Student: Which surface of the target, small nuclear ribonucleoprotein E from teleost fish, does this nanobody cover?

Target sequence: MAYRGQGQKVQKVMVQPINLIFRYLQNRSRIQVWLYEQVNMRIEGCIIGFDEYMNLVLDDAEEVHMKTKNRKPLGRIMLKGDNITLLQSVSN

Starting nanobody: QVQLQESGGGLVQAGGSLRLSCAASGITLRSNMLAWYRQTPGKQRERIAIITTGGNTNYVDSVKGRFTISRDDAKNTMYLQMNSLIPEDTAVYYCNLLKKLEYTAEDFWGRGTQVTVSS

Co-folded model of the target and the binder:
């Protein structure tokens, strides 16, 4: 198990274009959120708000466990932008 | 007690303009995302304009280029400038504030103001 502290720099966080975030928000697209240093679990939900630090408010959010495919409902949550690596649309 | 109060609605001829205001009390607009919604009878509310804390704006296609959302955090007031109005813009307009909390967020809504655009 390797966390940071191995003497290497942490990979840069991918910054999503603000216009893409607005598109997801306006279209009520369900998105999957990849989390920093977390490969076994992702968050899904619909963006209903965000700020200039890329903190996101997700509605109807779920934890999605990538190996088991189990889902845990979370309701409405706020994700801190520092923990977000990537956003992807889940469906059309 | 948190209150959002819209004003500036009314009857206007097609091609005309209106400016809606949303004044907040019991809560600050600063540091929160703001939006305007509209609703016609029998339909769900539609979010038509958004302004972030950083001042970035976005609009649905049906109002883009005609409507402008703005905020004046010092006056604790948000605005919607509505130009080139068409009858399809007839609706009740609501202001919305999304307040961030530590792990979630809470919506606050105004009571709505009627805009009627006559042909």

Tutor: It covers a helical patch of the target (I18, F22, L25, Q26), neighbouring strands (I48 to D51, V57, M78) and loop residues E52 and R76. Numbering is sequential, not by an antibody scheme. All structures and effects here are computed and may not reflect real binding.

Student: The first trial makes E102→I and D107→G in the binder's CDR3. E102 grazes target M78, and D107 forms a salt bridge with target R76. How is affinity affected?

Tutor: Predicted affinity falls sharply, and no reliable pose emerges. Glycine cannot keep the salt bridge, which may matter, but the edits are not tested separately.

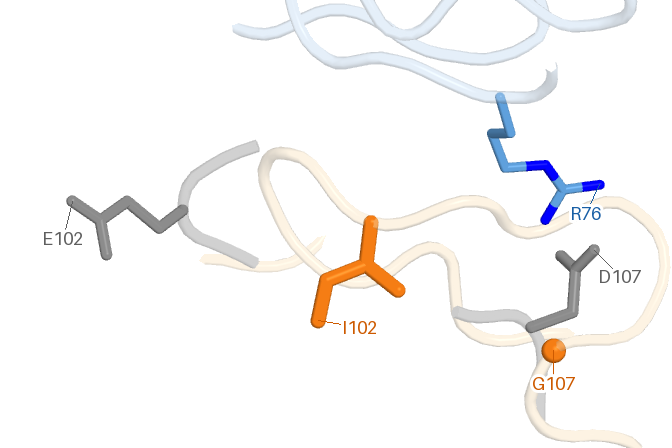
E102→I and D107→G overlaid on the earlier pose near target R76, with old side chains gray, new ones orange and target residues blue. These views use one predicted model apiece and draw its polar contacts as dashes; the description keeps to bonds found in a majority of the models.

Student: Binder N58, in CDR2, lies against target F22 and hydrogen-bonds to Q26, while A105, in CDR3, touches target V57. Do N58→L and A105→V together weaken or strengthen association?

Tutor: They are expected to weaken it greatly, and the binder's placement becomes uncertain. Leucine's side chain cannot hydrogen-bond and valine needs more room than alanine, so either could contribute.

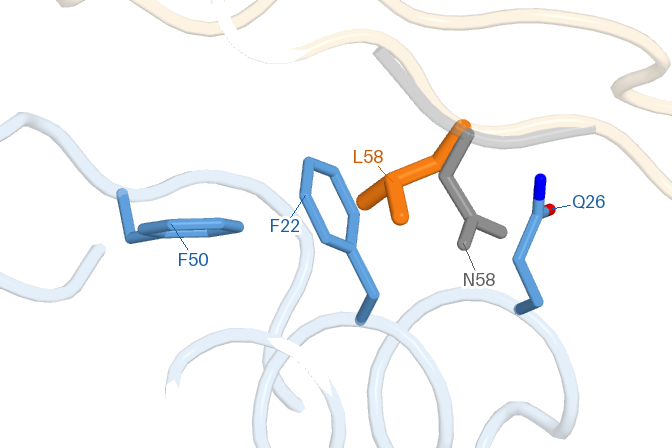
N58→L overlaid on the earlier pose, with target F22, Q26 and F50.

Student: Next come M33→Q in CDR1 and Y103→R in CDR3. M33 rests on target G49, and Y103 pairs backbone to backbone with target M78. Is this a downgrade?

Tutor: No, a predicted upgrade, and both edits enter the incumbent, our best design so far. Q33 hydrogen-bonds to the backbone of target I48 and F50, while R103 keeps the M78 pairing. An amide suits exposed backbone groups along a strand, though the gain cannot be assigned to Q33 alone.

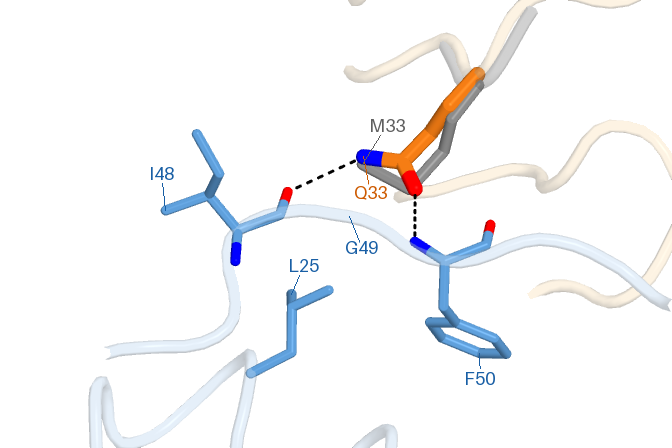
M33→Q beside target L25, I48, G49 and F50.

Student: Binder N58 still contacts target F22 and Q26. True or false: N58→R strengthens binding.

Tutor: False; modelled binding gets much weaker. Arginine stays against F22 but hydrogen-bonds to target N19 instead of Q26. The short amide seems better matched to this spot than a long, charged side chain.

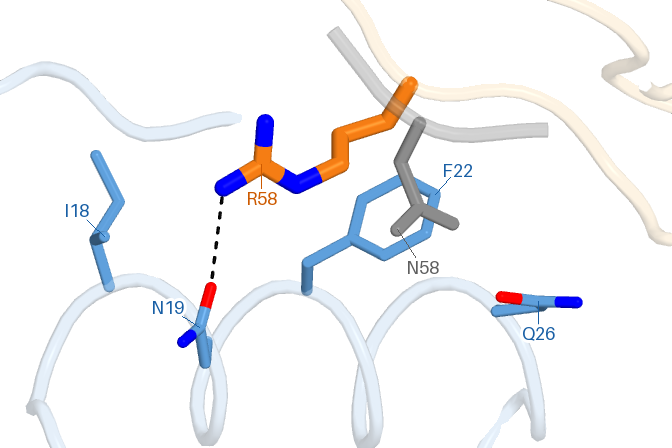
N58→R with target I18, N19, F22 and Q26.

Student: Binder I50, in CDR2, nestles against target F22 and L25. Any benefit from I50→K?

Tutor: None. It is a large predicted liability, leaving no trustworthy pose. Placing a charge against those hydrophobic helix residues is probably costly.

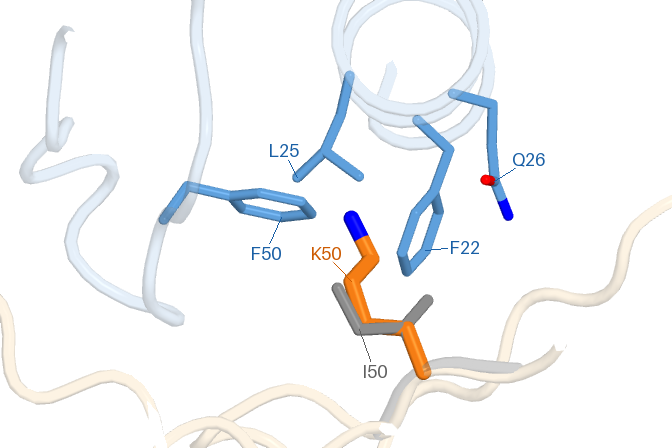
I50→K overlaid on the earlier pose, with target F22, L25, Q26 and F50.

Student: Back to binder N58, with its target partners F22 and Q26. What does N58→Y do to affinity?

Tutor: Computed affinity decreases. The ring reaches target I18, F22 and F50, but the Q26 hydrogen bond disappears. Nearby, binder T53 loses its bond to target E52, and binder T52 and N56 each lose some packing. The extra bulk apparently unsettles CDR2.

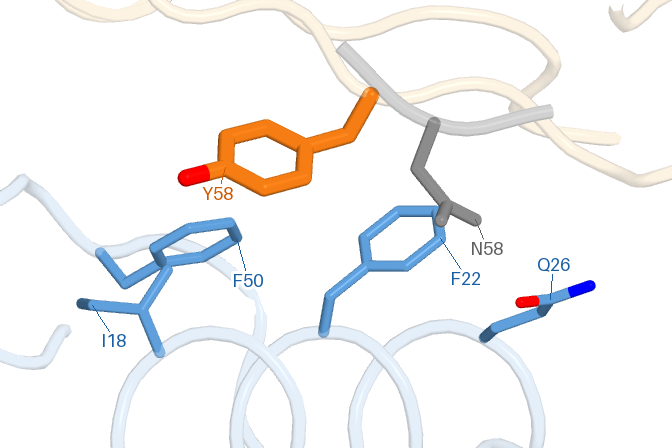
N58→Y among target I18, F22, Q26 and F50.

Student: Binder K100, in CDR3, lies along target D51, V57 and M78 and makes a salt bridge to D51. Does K100→M weaken or strengthen association?

Tutor: It strengthens it in the prediction and joins the incumbent. Methionine gives up the salt bridge, keeps the packing and adds target N55, while binder T53 now touches D51. Beside V57 and M78, a flexible nonpolar chain may be worth more than a charge pair that competes with water.

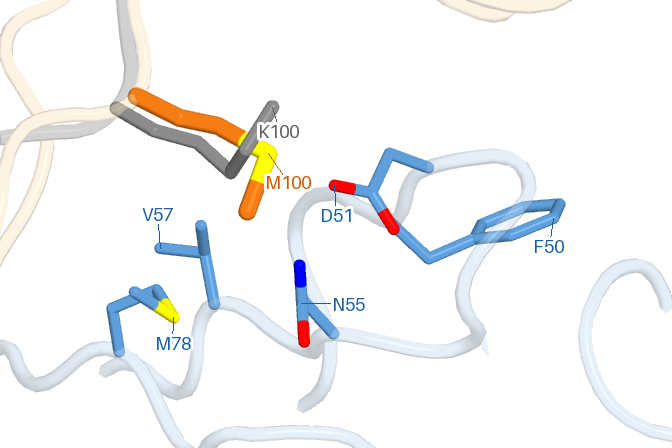
K100→M with target F50, D51, N55, V57 and M78.

Student: Binder T53, in CDR2, touches target D51 and hydrogen-bonds to E52. Should T53→Y count as a downgrade?

Tutor: Yes, a severe one, as modelled. Tyrosine still touches D51 but loses the E52 bond, and binder M100 comes away from D51. Its hydroxyl probably sits too far out to replace threonine's.

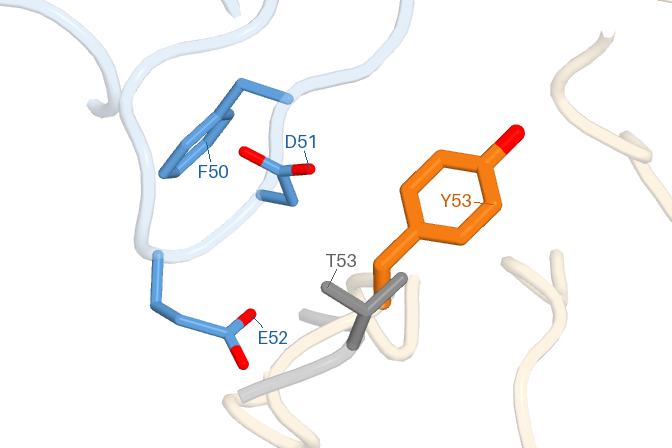
T53→Y near target F50, D51 and E52.

Student: Binder L98, in CDR3, sits on target I48 and V57. True or false: L98→Y improves binding.

Tutor: False; predicted binding is far weaker, with no dependable pose. Leucine suits this aliphatic patch, where a larger ring with a polar tip may not fit.

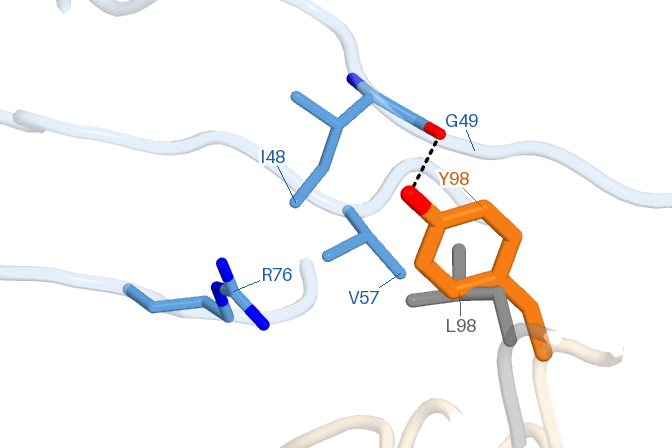
L98→Y with target I48, G49, V57 and R76.

Student: Binder L101, also in CDR3, only brushes target M78. Anything to gain from L101→W?

Tutor: No, a large loss is expected. Tryptophan likewise only brushes M78, and binder M100 picks up target F50. These contacts do not explain the drop.

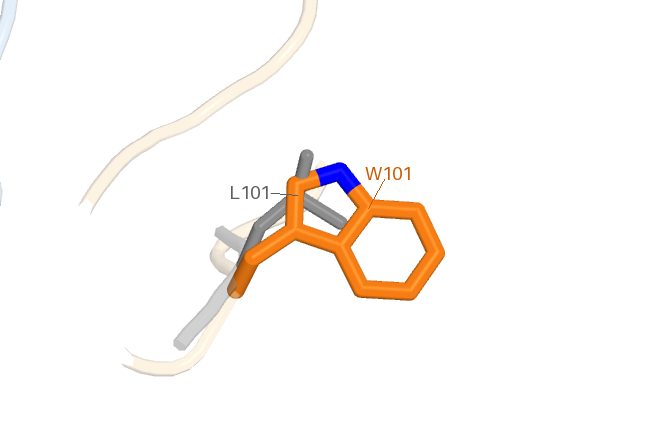
L101→W, with no target residue close enough to be drawn.

Student: Now N58→L comes with T104→Y. Binder N58 contacts target F22 and Q26, and T104, in CDR3, hydrogen-bonds to the backbone of target R76. What happens to affinity?

Tutor: It drops steeply in the prediction. L58 keeps F22 without bonding to Q26, and Y104 merely skims R76 and M78. Binder T52 also leaves F22, while M100 gains target F50. The lost hydrogen bonds are a plausible cause, though each edit's share is unknown.

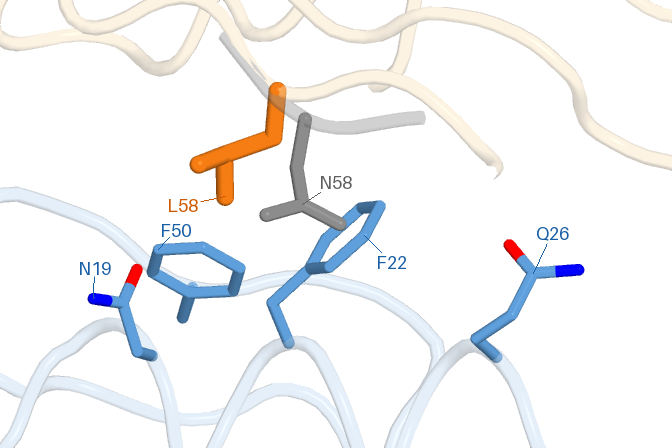
N58→L with target N19, F22, Q26 and F50.

Student: Binder A105 rests against target V57. Is association weaker or stronger with A105→Q?

Tutor: Weaker, by computation. Glutamine touches target V57, R76 and M78, and a backbone hydrogen bond to R76 appears. Binder E102 even gains a salt bridge to target K80. But binder M100 trades target D51 and N55 for F50, and T53 leaves D51. The longer side chain may shift the loop from a better fit.

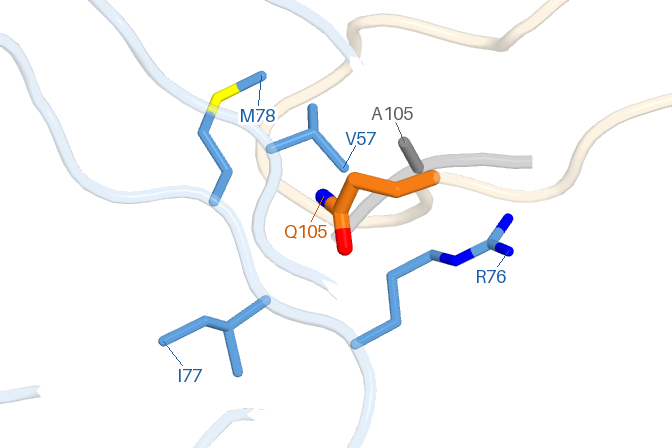
A105→Q beside target V57, R76, I77 and M78.

Student: Binder N56, in CDR2, lies on target I18 and F22, and L98 on target I48 and V57. Are N56→D and L98→Q together a downgrade?

Tutor: Yes, a major predicted downgrade, without a credible pose. Both edits raise polarity against hydrophobic residues, so either or both could be responsible.

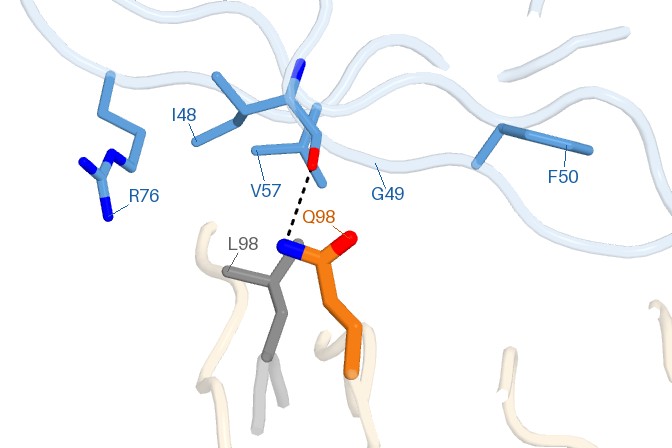
L98→Q with target I48, G49, F50, V57 and R76.

Student: In CDR2, binder I50 contacts target F22 and L25, while G54 hardly reaches target E52. True or false: I50→F with G54→K strengthens binding.

Tutor: False; binding is expected to be much weaker. The new ring adds contact with target F50, and K54 lies against E52 without a salt bridge. Among other shifts, binder Q33 loses its bond to target I48, and M100 leaves target M78. Added bulk may displace the binder, but neither edit is isolated.

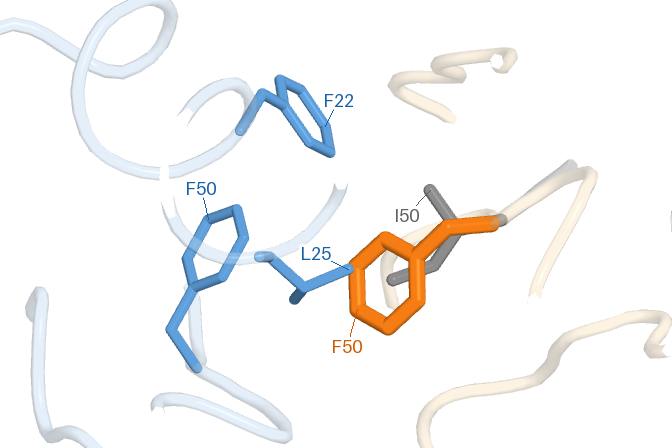
I50→F against target F22, L25 and F50.

Student: Binder T53 still touches target D51 and bonds to E52. Any benefit from T53→S?

Tutor: Yes, a predicted benefit, and this becomes the incumbent. Serine keeps the E52 bond and drops the D51 contact. Binder M100 gains target F50, but that also happens in losing variants. Given the tyrosine result, a small hydroxyl side chain seems to fit best here.

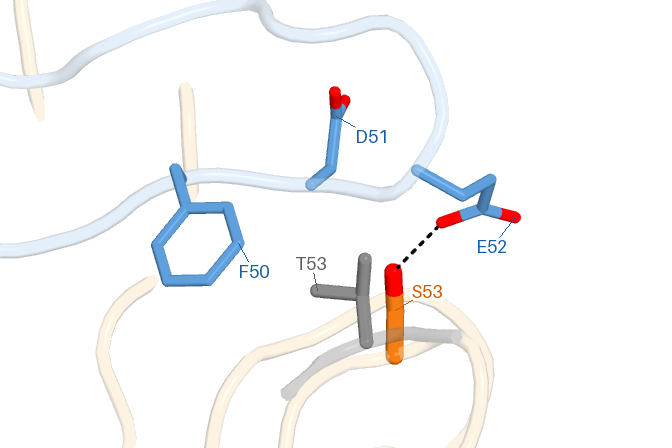
T53→S near target F50, D51 and E52.

Student: Binder Y59, in CDR2, makes only glancing contact with target Q26. How does Y59→P affect affinity?

Tutor: There is no discernible predicted effect, so the incumbent stays. Proline is just as peripheral, which may explain the tolerance, although binder I50 loses contact with target F22.

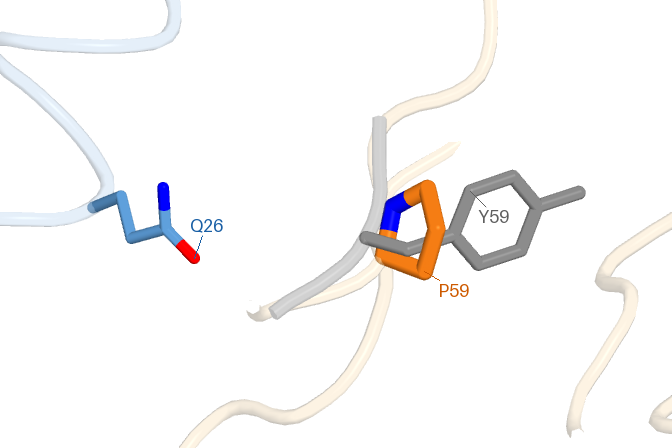
Y59→P beside target Q26.

Student: Which design comes out best overall?

Tutor: The one carrying M33→Q, Y103→R, K100→M and T53→S. It is predicted to bind far better than the start, with a confidently modelled interface.

Its sequence: QVQLQESGGGLVQAGGSLRLSCAASGITLRSNQLAWYRQTPGKQRERIAIITSGGNTNYVDSVKGRFTISRDDAKNTMYLQMNSLIPEDTAVYYCNLLKMLERTAEDFWGRGTQVTVSS

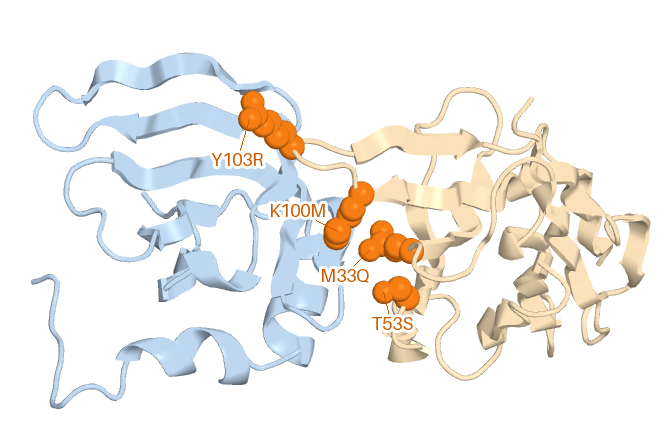
The whole final complex, with the target pale blue, the binder pale orange and side chains that differ from the start as orange spheres.

Student: So what does this target want from a binder?

Tutor: The predictions favor aliphatic side chains on its hydrophobic patches: binder I50 on target F22 and L25, L98 on I48 and V57, and a small A105 on V57. Flexible, uncharged M100 spans target F50, D51, N55, V57 and M78. Binder T52 and N56 also help cover target F22.

Around that packing, they favor well-placed polar groups. Binder Q33 bonds to the target's backbone at I48 and F50, S53 to target E52, and N58 to target Q26. Binder R103 and T104 hold the target's backbone at M78 and R76, and D107 pairs with R76's charge. Framework R47, never edited, bonds to the backbone of target L25.

They disfavor charge at binder position 50, large rings at 53, 98 and 101, glutamine at 105, and every tested replacement of N58. Extra contacts alone are no guide, since several bulkier variants gain them while disturbing their neighbours and are predicted to bind more weakly.